A helical minibinder against a bacterial ATP synthase delta/epsilon domain

The starting design is a 68-residue minibinder that lays its second and third helices across the strands of its target, a bacterial protein containing the ATP synthase F1 delta/epsilon subunit N-terminal domain. Every structure and binding outcome here comes from computation, with nothing measured.

Target: MAHKAEQQTQQLSIRAKVYSPFKVYFDDNALSISAVNATGPFDILPRHHNFITLLSPCELLIRTPRGDQKIRISGGIMHVKADKVTVFLDV

Starting binder: MSLREEYEEIKREVKEIDPGSPEIDEIEEYMFDRLERIMENSKDPEEKREVLKFFKEILREINEKYFN

Predicted structure:
Amino acid sequence: MAHKAEQQTQQLSIRAKVYSPFKVYFDDNALSISAVNATGPFDILPRHHNFITLLSPCELLIRTPRGDQKIRISGGIMHVKADKVTVFLDV
Amino acid sequence: MSLREEYEEIKREVKEIDPGSPEIDEIEEYMFDRLERIMENSKDPEEKREVLKFFKEILREINEKYFN
Repeated sequence: MAHKAEQQTQQLSIRAKVYSPFKVYFDDNALSISAVNATGPFDILPRHHNFITLLSPCELLIRTPRGDQKIRISGGIMHVKADKVTVFLDV
Repeated sequence: MSLREEYEEIKREVKEIDPGSPEIDEIEEYMFDRLERIMENSKDPEEKREVLKFFKEILREINEKYFN
């Protein structure tokens, strides 16, 4: 439970943007993102190391202080650097 | 140089670089920066789809080289 989400920048978060050439599906702060790549399920939390990967078909689970969002995807690319997570979705 | 020619050149460079070397990381970051700028700024959806396709192709090749 993120009691401190609104108080100080010390509440850890990631900045996530999930979009395709035609539509932005998510563009906000998040607590975590869960996804699947060729090696299996994985999670991105704040302070995650640099990371780029191809995404398998999966349900992205984006957890936020305001509730979870689920986005069914057929594939794409995820890039993680400096608490910024960018997901480019296939069309 | 066209977008396709640029990505074919990067693809050749990737084939010549040792697995796990920092040059691969530099190429990935360069490609991500270029992909992001096109996705944010282009008004041509076909250009966006094309750059995404080429970036995925290069990443698949990198992934197959190191994990197969």

Helix 2 covers the target's Tyr19, His79 and Phe88 and pairs glutamates with nearby target lysines. Helix 3 runs from the target's loop at Pro21 and Phe22 to its hydrophobic Ile52, Leu54 and Ile77.

The first mutant is L35P+K48M. Binder Leu35, in helix 2, rests on target Phe88, and binder Lys48, in helix 3, on target Pro21. When you put these swaps into the binder, predicted affinity falls sharply. No reliable pose emerges, possibly because proline disrupts helix 2.

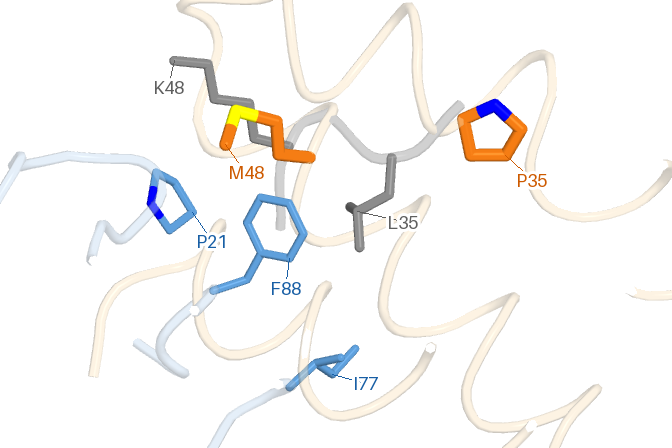
L35P+K48M laid onto the starting pose, with old side chains gray, new ones orange and target Pro21, Ile77 and Phe88 blue. Only one of the repeated predictions is pictured each time, with dashes for its possible hydrogen bonds; only those that persist from model to model count as bonds in the text.

P45Y+K48M repeats the methionine swap and replaces helix 3's Pro45, which touches target Phe22. Seemingly, this mutant's predicted affinity is lower than the starting design's. Tyr45 meets target Pro21 and Phe22, and Met48 keeps the lysine's contact, so the contacts do not explain the loss.

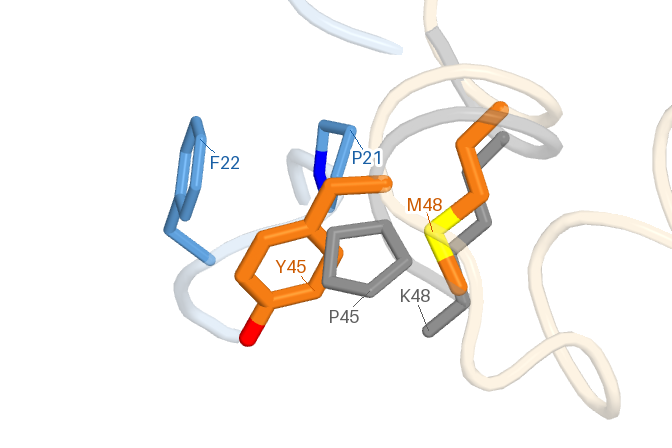
P45Y+K48M beside target Pro21 and Phe22.

E29D+R60Y changes helix 2's Glu29, which hydrogen-bonds to target His79 and pairs with target Lys81, and helix 3's Arg60, which lies on target Leu54. Taken alone, the modelled mutant may well bind less tightly than the starting design. Tyr60 retains its partner and Asp29 the salt bridge, but the shorter acid apparently cannot reach the histidine.

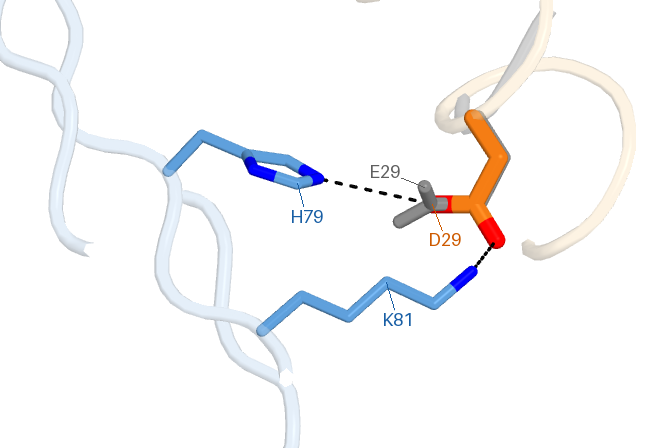
E29D beside target His79 and Lys81.

L52K+L59Q replaces two helix 3 leucines: Leu52 touches target Ile77, and Leu59 touches target Ile52, Leu54 and Ile77. With these swaps in the binder, computed affinity drops steeply. Lys52 hydrogen-bonds to the backbone of target Leu89, while Gln59 keeps only target Leu54. Polar side chains probably cover this greasy patch poorly.

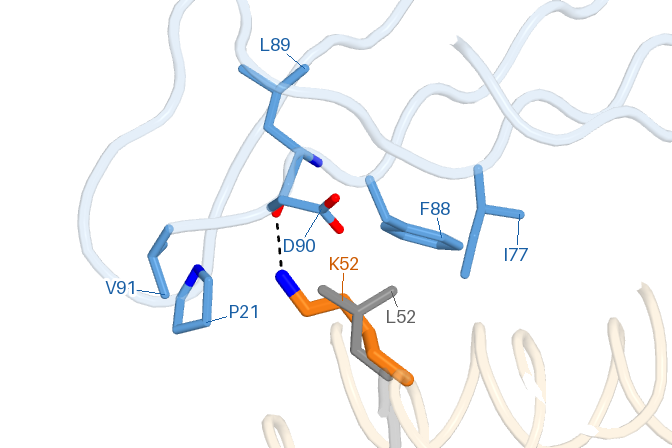
L52K among target Ile77, Phe88 and Leu89.

F55K+L59V alters binder Leu59 and its helix neighbor Phe55, both lying against target Ile52 and Ile77. Predicted affinity seems far lower than the starting design's. The binder cannot be placed with confidence, perhaps because a charge and a smaller side chain undermine hydrophobic packing.

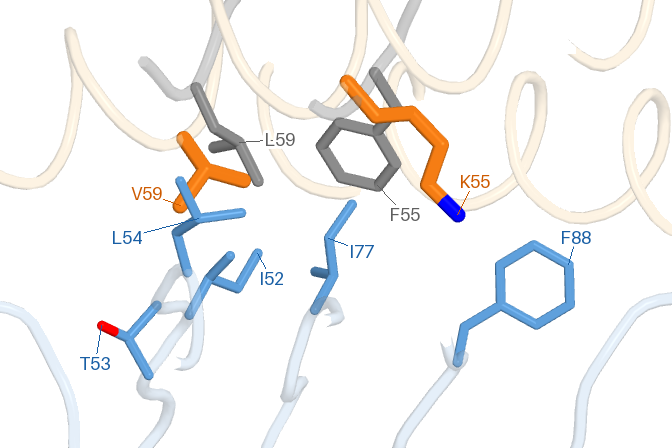
F55K+L59V near target Ile52, Leu54 and Ile77.

F32V+L35I edits helix 2, where Phe32 touches target His79, Thr86 and Phe88, and Leu35 shares that phenylalanine. Taken alone, this mutant may well bind more tightly than the starting design, according to the prediction, and it becomes the current lead. Val32 meets target Ile52 and His79, Ile35 stays on target Phe88, and binder Leu52 trades target Ile77 for Pro21. The compact pair may seat the helices better, though neither swap can be credited separately.

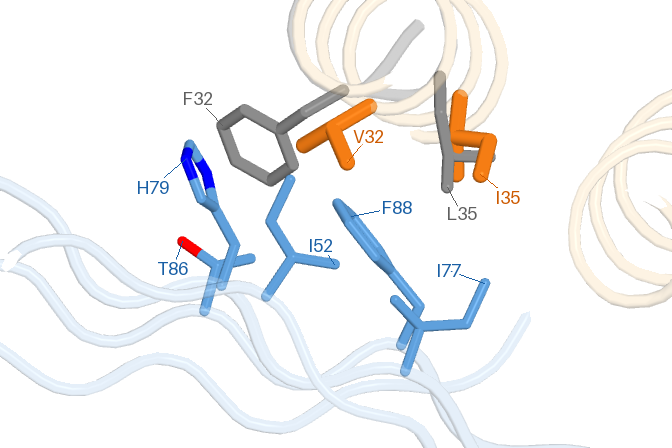
F32V+L35I among target Ile52, His79, Thr86 and Phe88.

E40W+R49P is built on this lead. Helix 2's Glu40 pairs with target Lys17 and hydrogen-bonds to target Tyr19, while helix 3's Arg49 touches target Val91. When you make both swaps, predicted affinity falls sharply. Trp40 keeps the hydrogen bond and reaches target Val24 but loses the salt bridge. Pro49 touches target Pro21 and may strain its own helix.

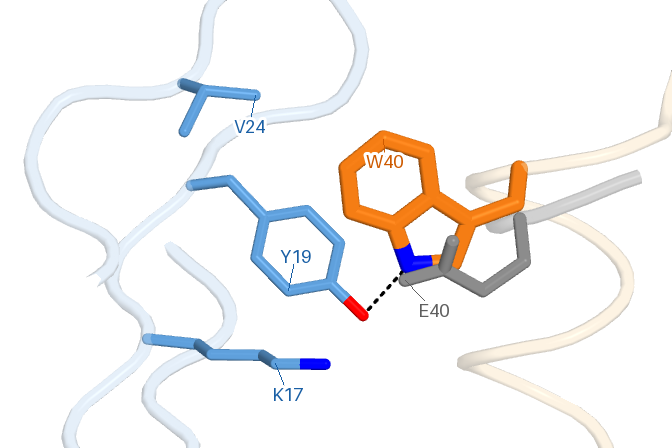
E40W beside target Lys17, Tyr19 and Val24.

E40V+L52M changes the same glutamate and binder Leu52, now on target Pro21 and Phe88. Seemingly, computed affinity is lower than the current lead's. Met52 lies against target Ile77 and Phe88, while Val40 only grazes target Tyr19. Losing the glutamate's polar bonds is a plausible cost.

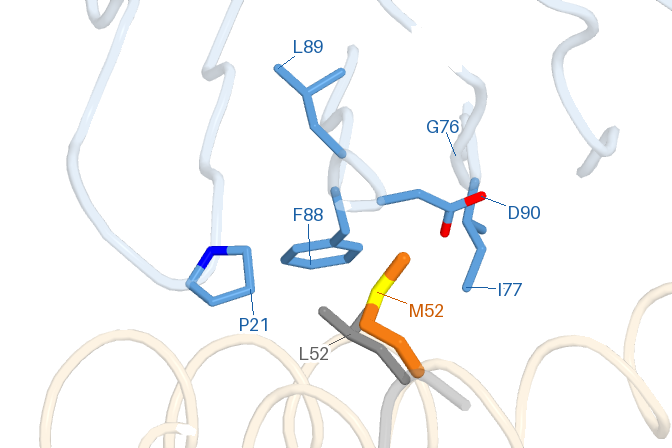
L52M among target Pro21, Ile77 and Phe88.

E28A+E40P removes two helix 2 acids: Glu28, which hardly reaches target Ile52, and Glu40, the partner of target Lys17 and Tyr19. As modelled, this mutant may well bind far less tightly than the current lead. Ala28 settles on the isoleucine, but Pro40 makes no lasting contact and probably distorts the helix, as binder Met39 also loses target Ser20 and Phe88.

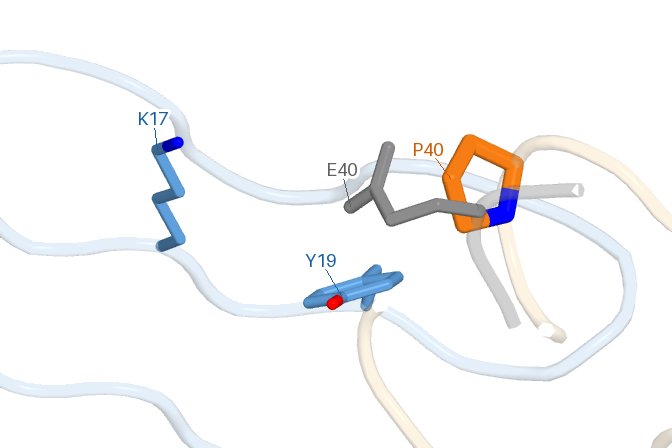
E40P near target Lys17 and Tyr19.

I35W+M39S changes binder Ile35, on target Phe88, and Met39, which spans target Tyr19, Ser20, Pro21 and Phe88. Putting these into helix 2 greatly lowers predicted affinity. Trp35 takes over much of the methionine's surface and hydrogen-bonds to the tyrosine, which Ser39 merely brushes. The rigid ring apparently cannot substitute for the flexible methionine.

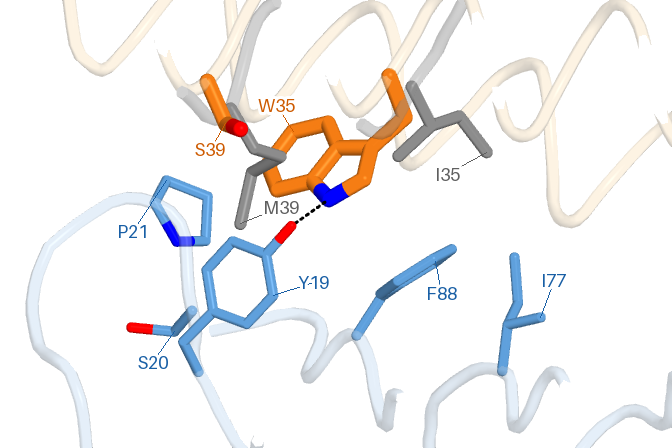
I35W+M39S among target Tyr19, Ser20, Pro21 and Phe88.

I35W+L52D keeps the methionine and replaces binder Ile35 and Leu52, which share target Phe88. Computed affinity appears far below the current lead's. The pose shifts, with Trp35 on target Tyr19, Pro21 and Phe88, and Asp52 on the proline alone. Crowding by tryptophan, a charge on a nonpolar surface, or both may be responsible.

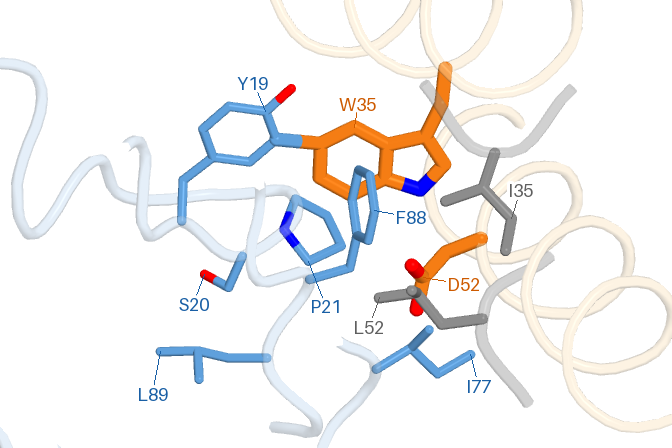
I35W+L52D among target Tyr19, Pro21 and Phe88.

E40D+R49I changes binder Glu40, bonded to target Lys17 and Tyr19, and binder Arg49, on target Val91. Taken alone, the modelled mutant may well bind more tightly than the current lead, and it takes over, carrying F32V+L35I along. Asp40 preserves the salt bridge and hydrogen bond, while Ile49 lies on target Pro21 and Phe22. A hydrophobic group probably suits that loop, although the two swaps are not tested apart.

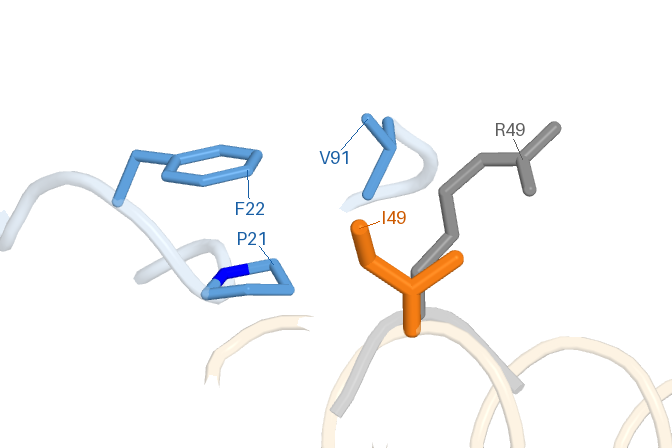
R49I beside target Pro21, Phe22 and Val91.

M39R+K48R replaces binder Met39, which stretches from target Tyr19 to Phe88, and binder Lys48, on target Pro21. When you introduce both arginines, predicted affinity plunges. The pose shifts, neither holds a stable contact, and binder Asp40 loses its polar bonds. The methionine's largely nonpolar site probably accommodates charge poorly.

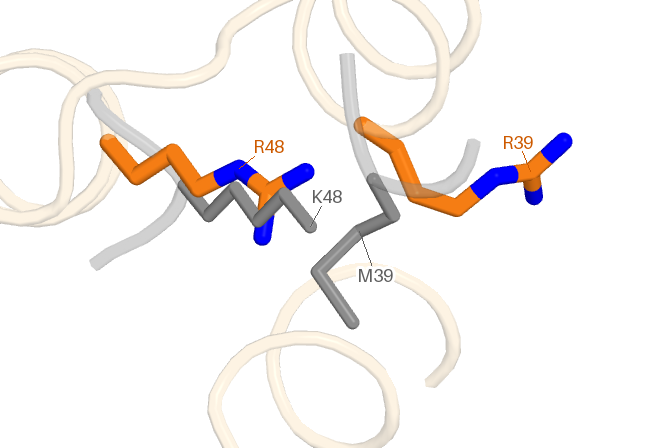
M39R+K48R, with the earlier binder laid onto the new pose.

E29V+V32R changes binder Glu29, bonded to target His79 and Lys81, and binder Val32, now on target Ile52, His79 and Phe88. Seemingly, predicted affinity is much lower than the current lead's. Val29 finds no steady partner. Arg32 hydrogen-bonds to target His79 and Thr86 but approaches target Lys84, so repulsion may compound the lost salt bridge.

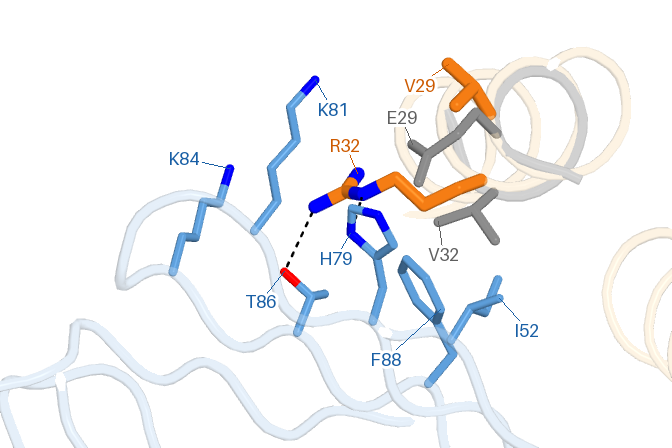
E29V+V32R among target His79, Lys81, Lys84 and Thr86.

D33E+R60Q alters helix 2's Asp33, which skims target His79, and binder Arg60, on target Leu54. As modelled, this mutant may well bind about as tightly as the current lead, which stays unchanged. Glu33 gains a salt bridge to target Lys81, and Gln60 keeps the leucine contact. The bridge may add little because binder Glu29 already pairs with that lysine.

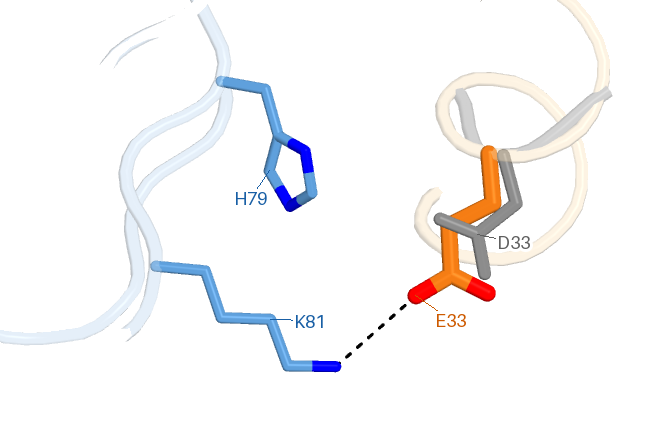
D33E beside target His79 and Lys81.

M39N+L52I changes binder Met39 and Leu52, which both touch target Pro21 and Phe88. With these swaps in place, computed affinity falls a long way. The binder adopts a different pose in which neither new residue keeps hold of the target. A short amide and a differently branched side chain probably fail to reproduce the central packing.

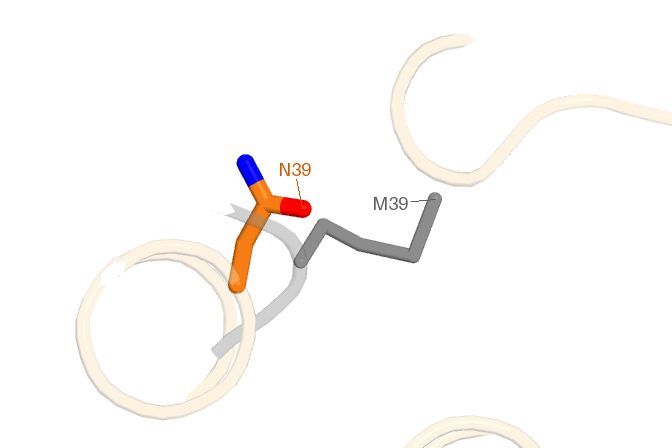
M39N, with the earlier binder laid onto the new pose.

E28D+K56R alters binder Glu28, just grazing target Ile52, and helix 3's Lys56, which lies along target Leu54 and Ile77 and pairs with target Asp90. Predicted affinity seems lower than the current lead's. Asp28 remains marginal, and Arg56 keeps the salt bridge but loses the leucine, suggesting that lysine's shape matters alongside its charge.

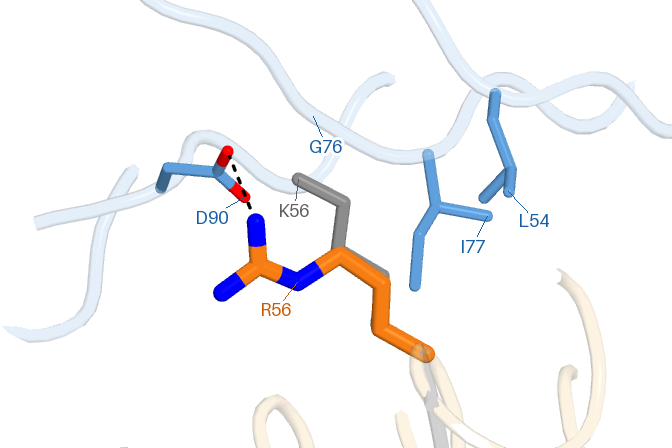
K56R among target Leu54, Ile77 and Asp90.

The best design overall is F32V+L35I+E40D+R49I. Its interface is confidently modelled, and it is predicted to bind far better than the starting design.

Final binder: MSLREEYEEIKREVKEIDPGSPEIDEIEEYMVDRIERIMDNSKDPEEKIEVLKFFKEILREINEKYFN

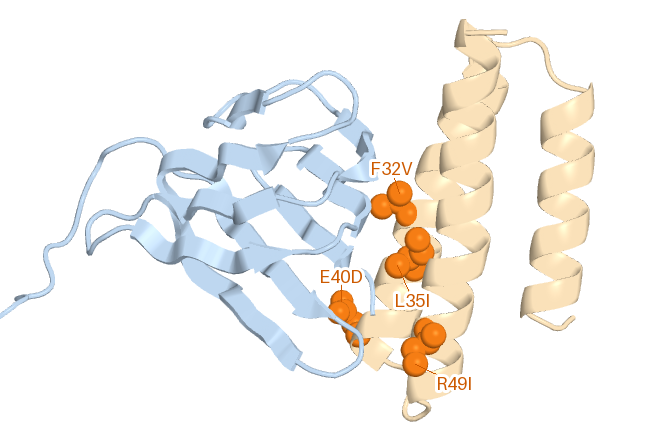
The final complex, with the target pale blue, the binder pale orange and the changed side chains as orange spheres.

The predictions favor a hydrophobic center of moderately sized side chains. Binder Met39 spans target Tyr19, Ser20, Pro21 and Phe88, and binder Val32, Ile35 and Leu52 join it around that phenylalanine. Binder Ile49 covers the target's Pro21 and Phe22, while binder Leu59 covers its Leu54 and Ile77. Around this center, the favored design has complementary charges: acids at binder positions 29, 36 and 40 face target Lys81, Lys84 and Lys17, respectively, and binder Lys56 faces target Asp90. Position 29 appears to need glutamate's reach, whereas aspartate suffices at 40.

The predictions disfavor new prolines within the helices, polar or charged replacements at binder positions 32, 39, 52, 55 and 59, tryptophan at 35, and loss of the acid at 40. Because every mutant carries two swaps, each preference at a single position remains an inference.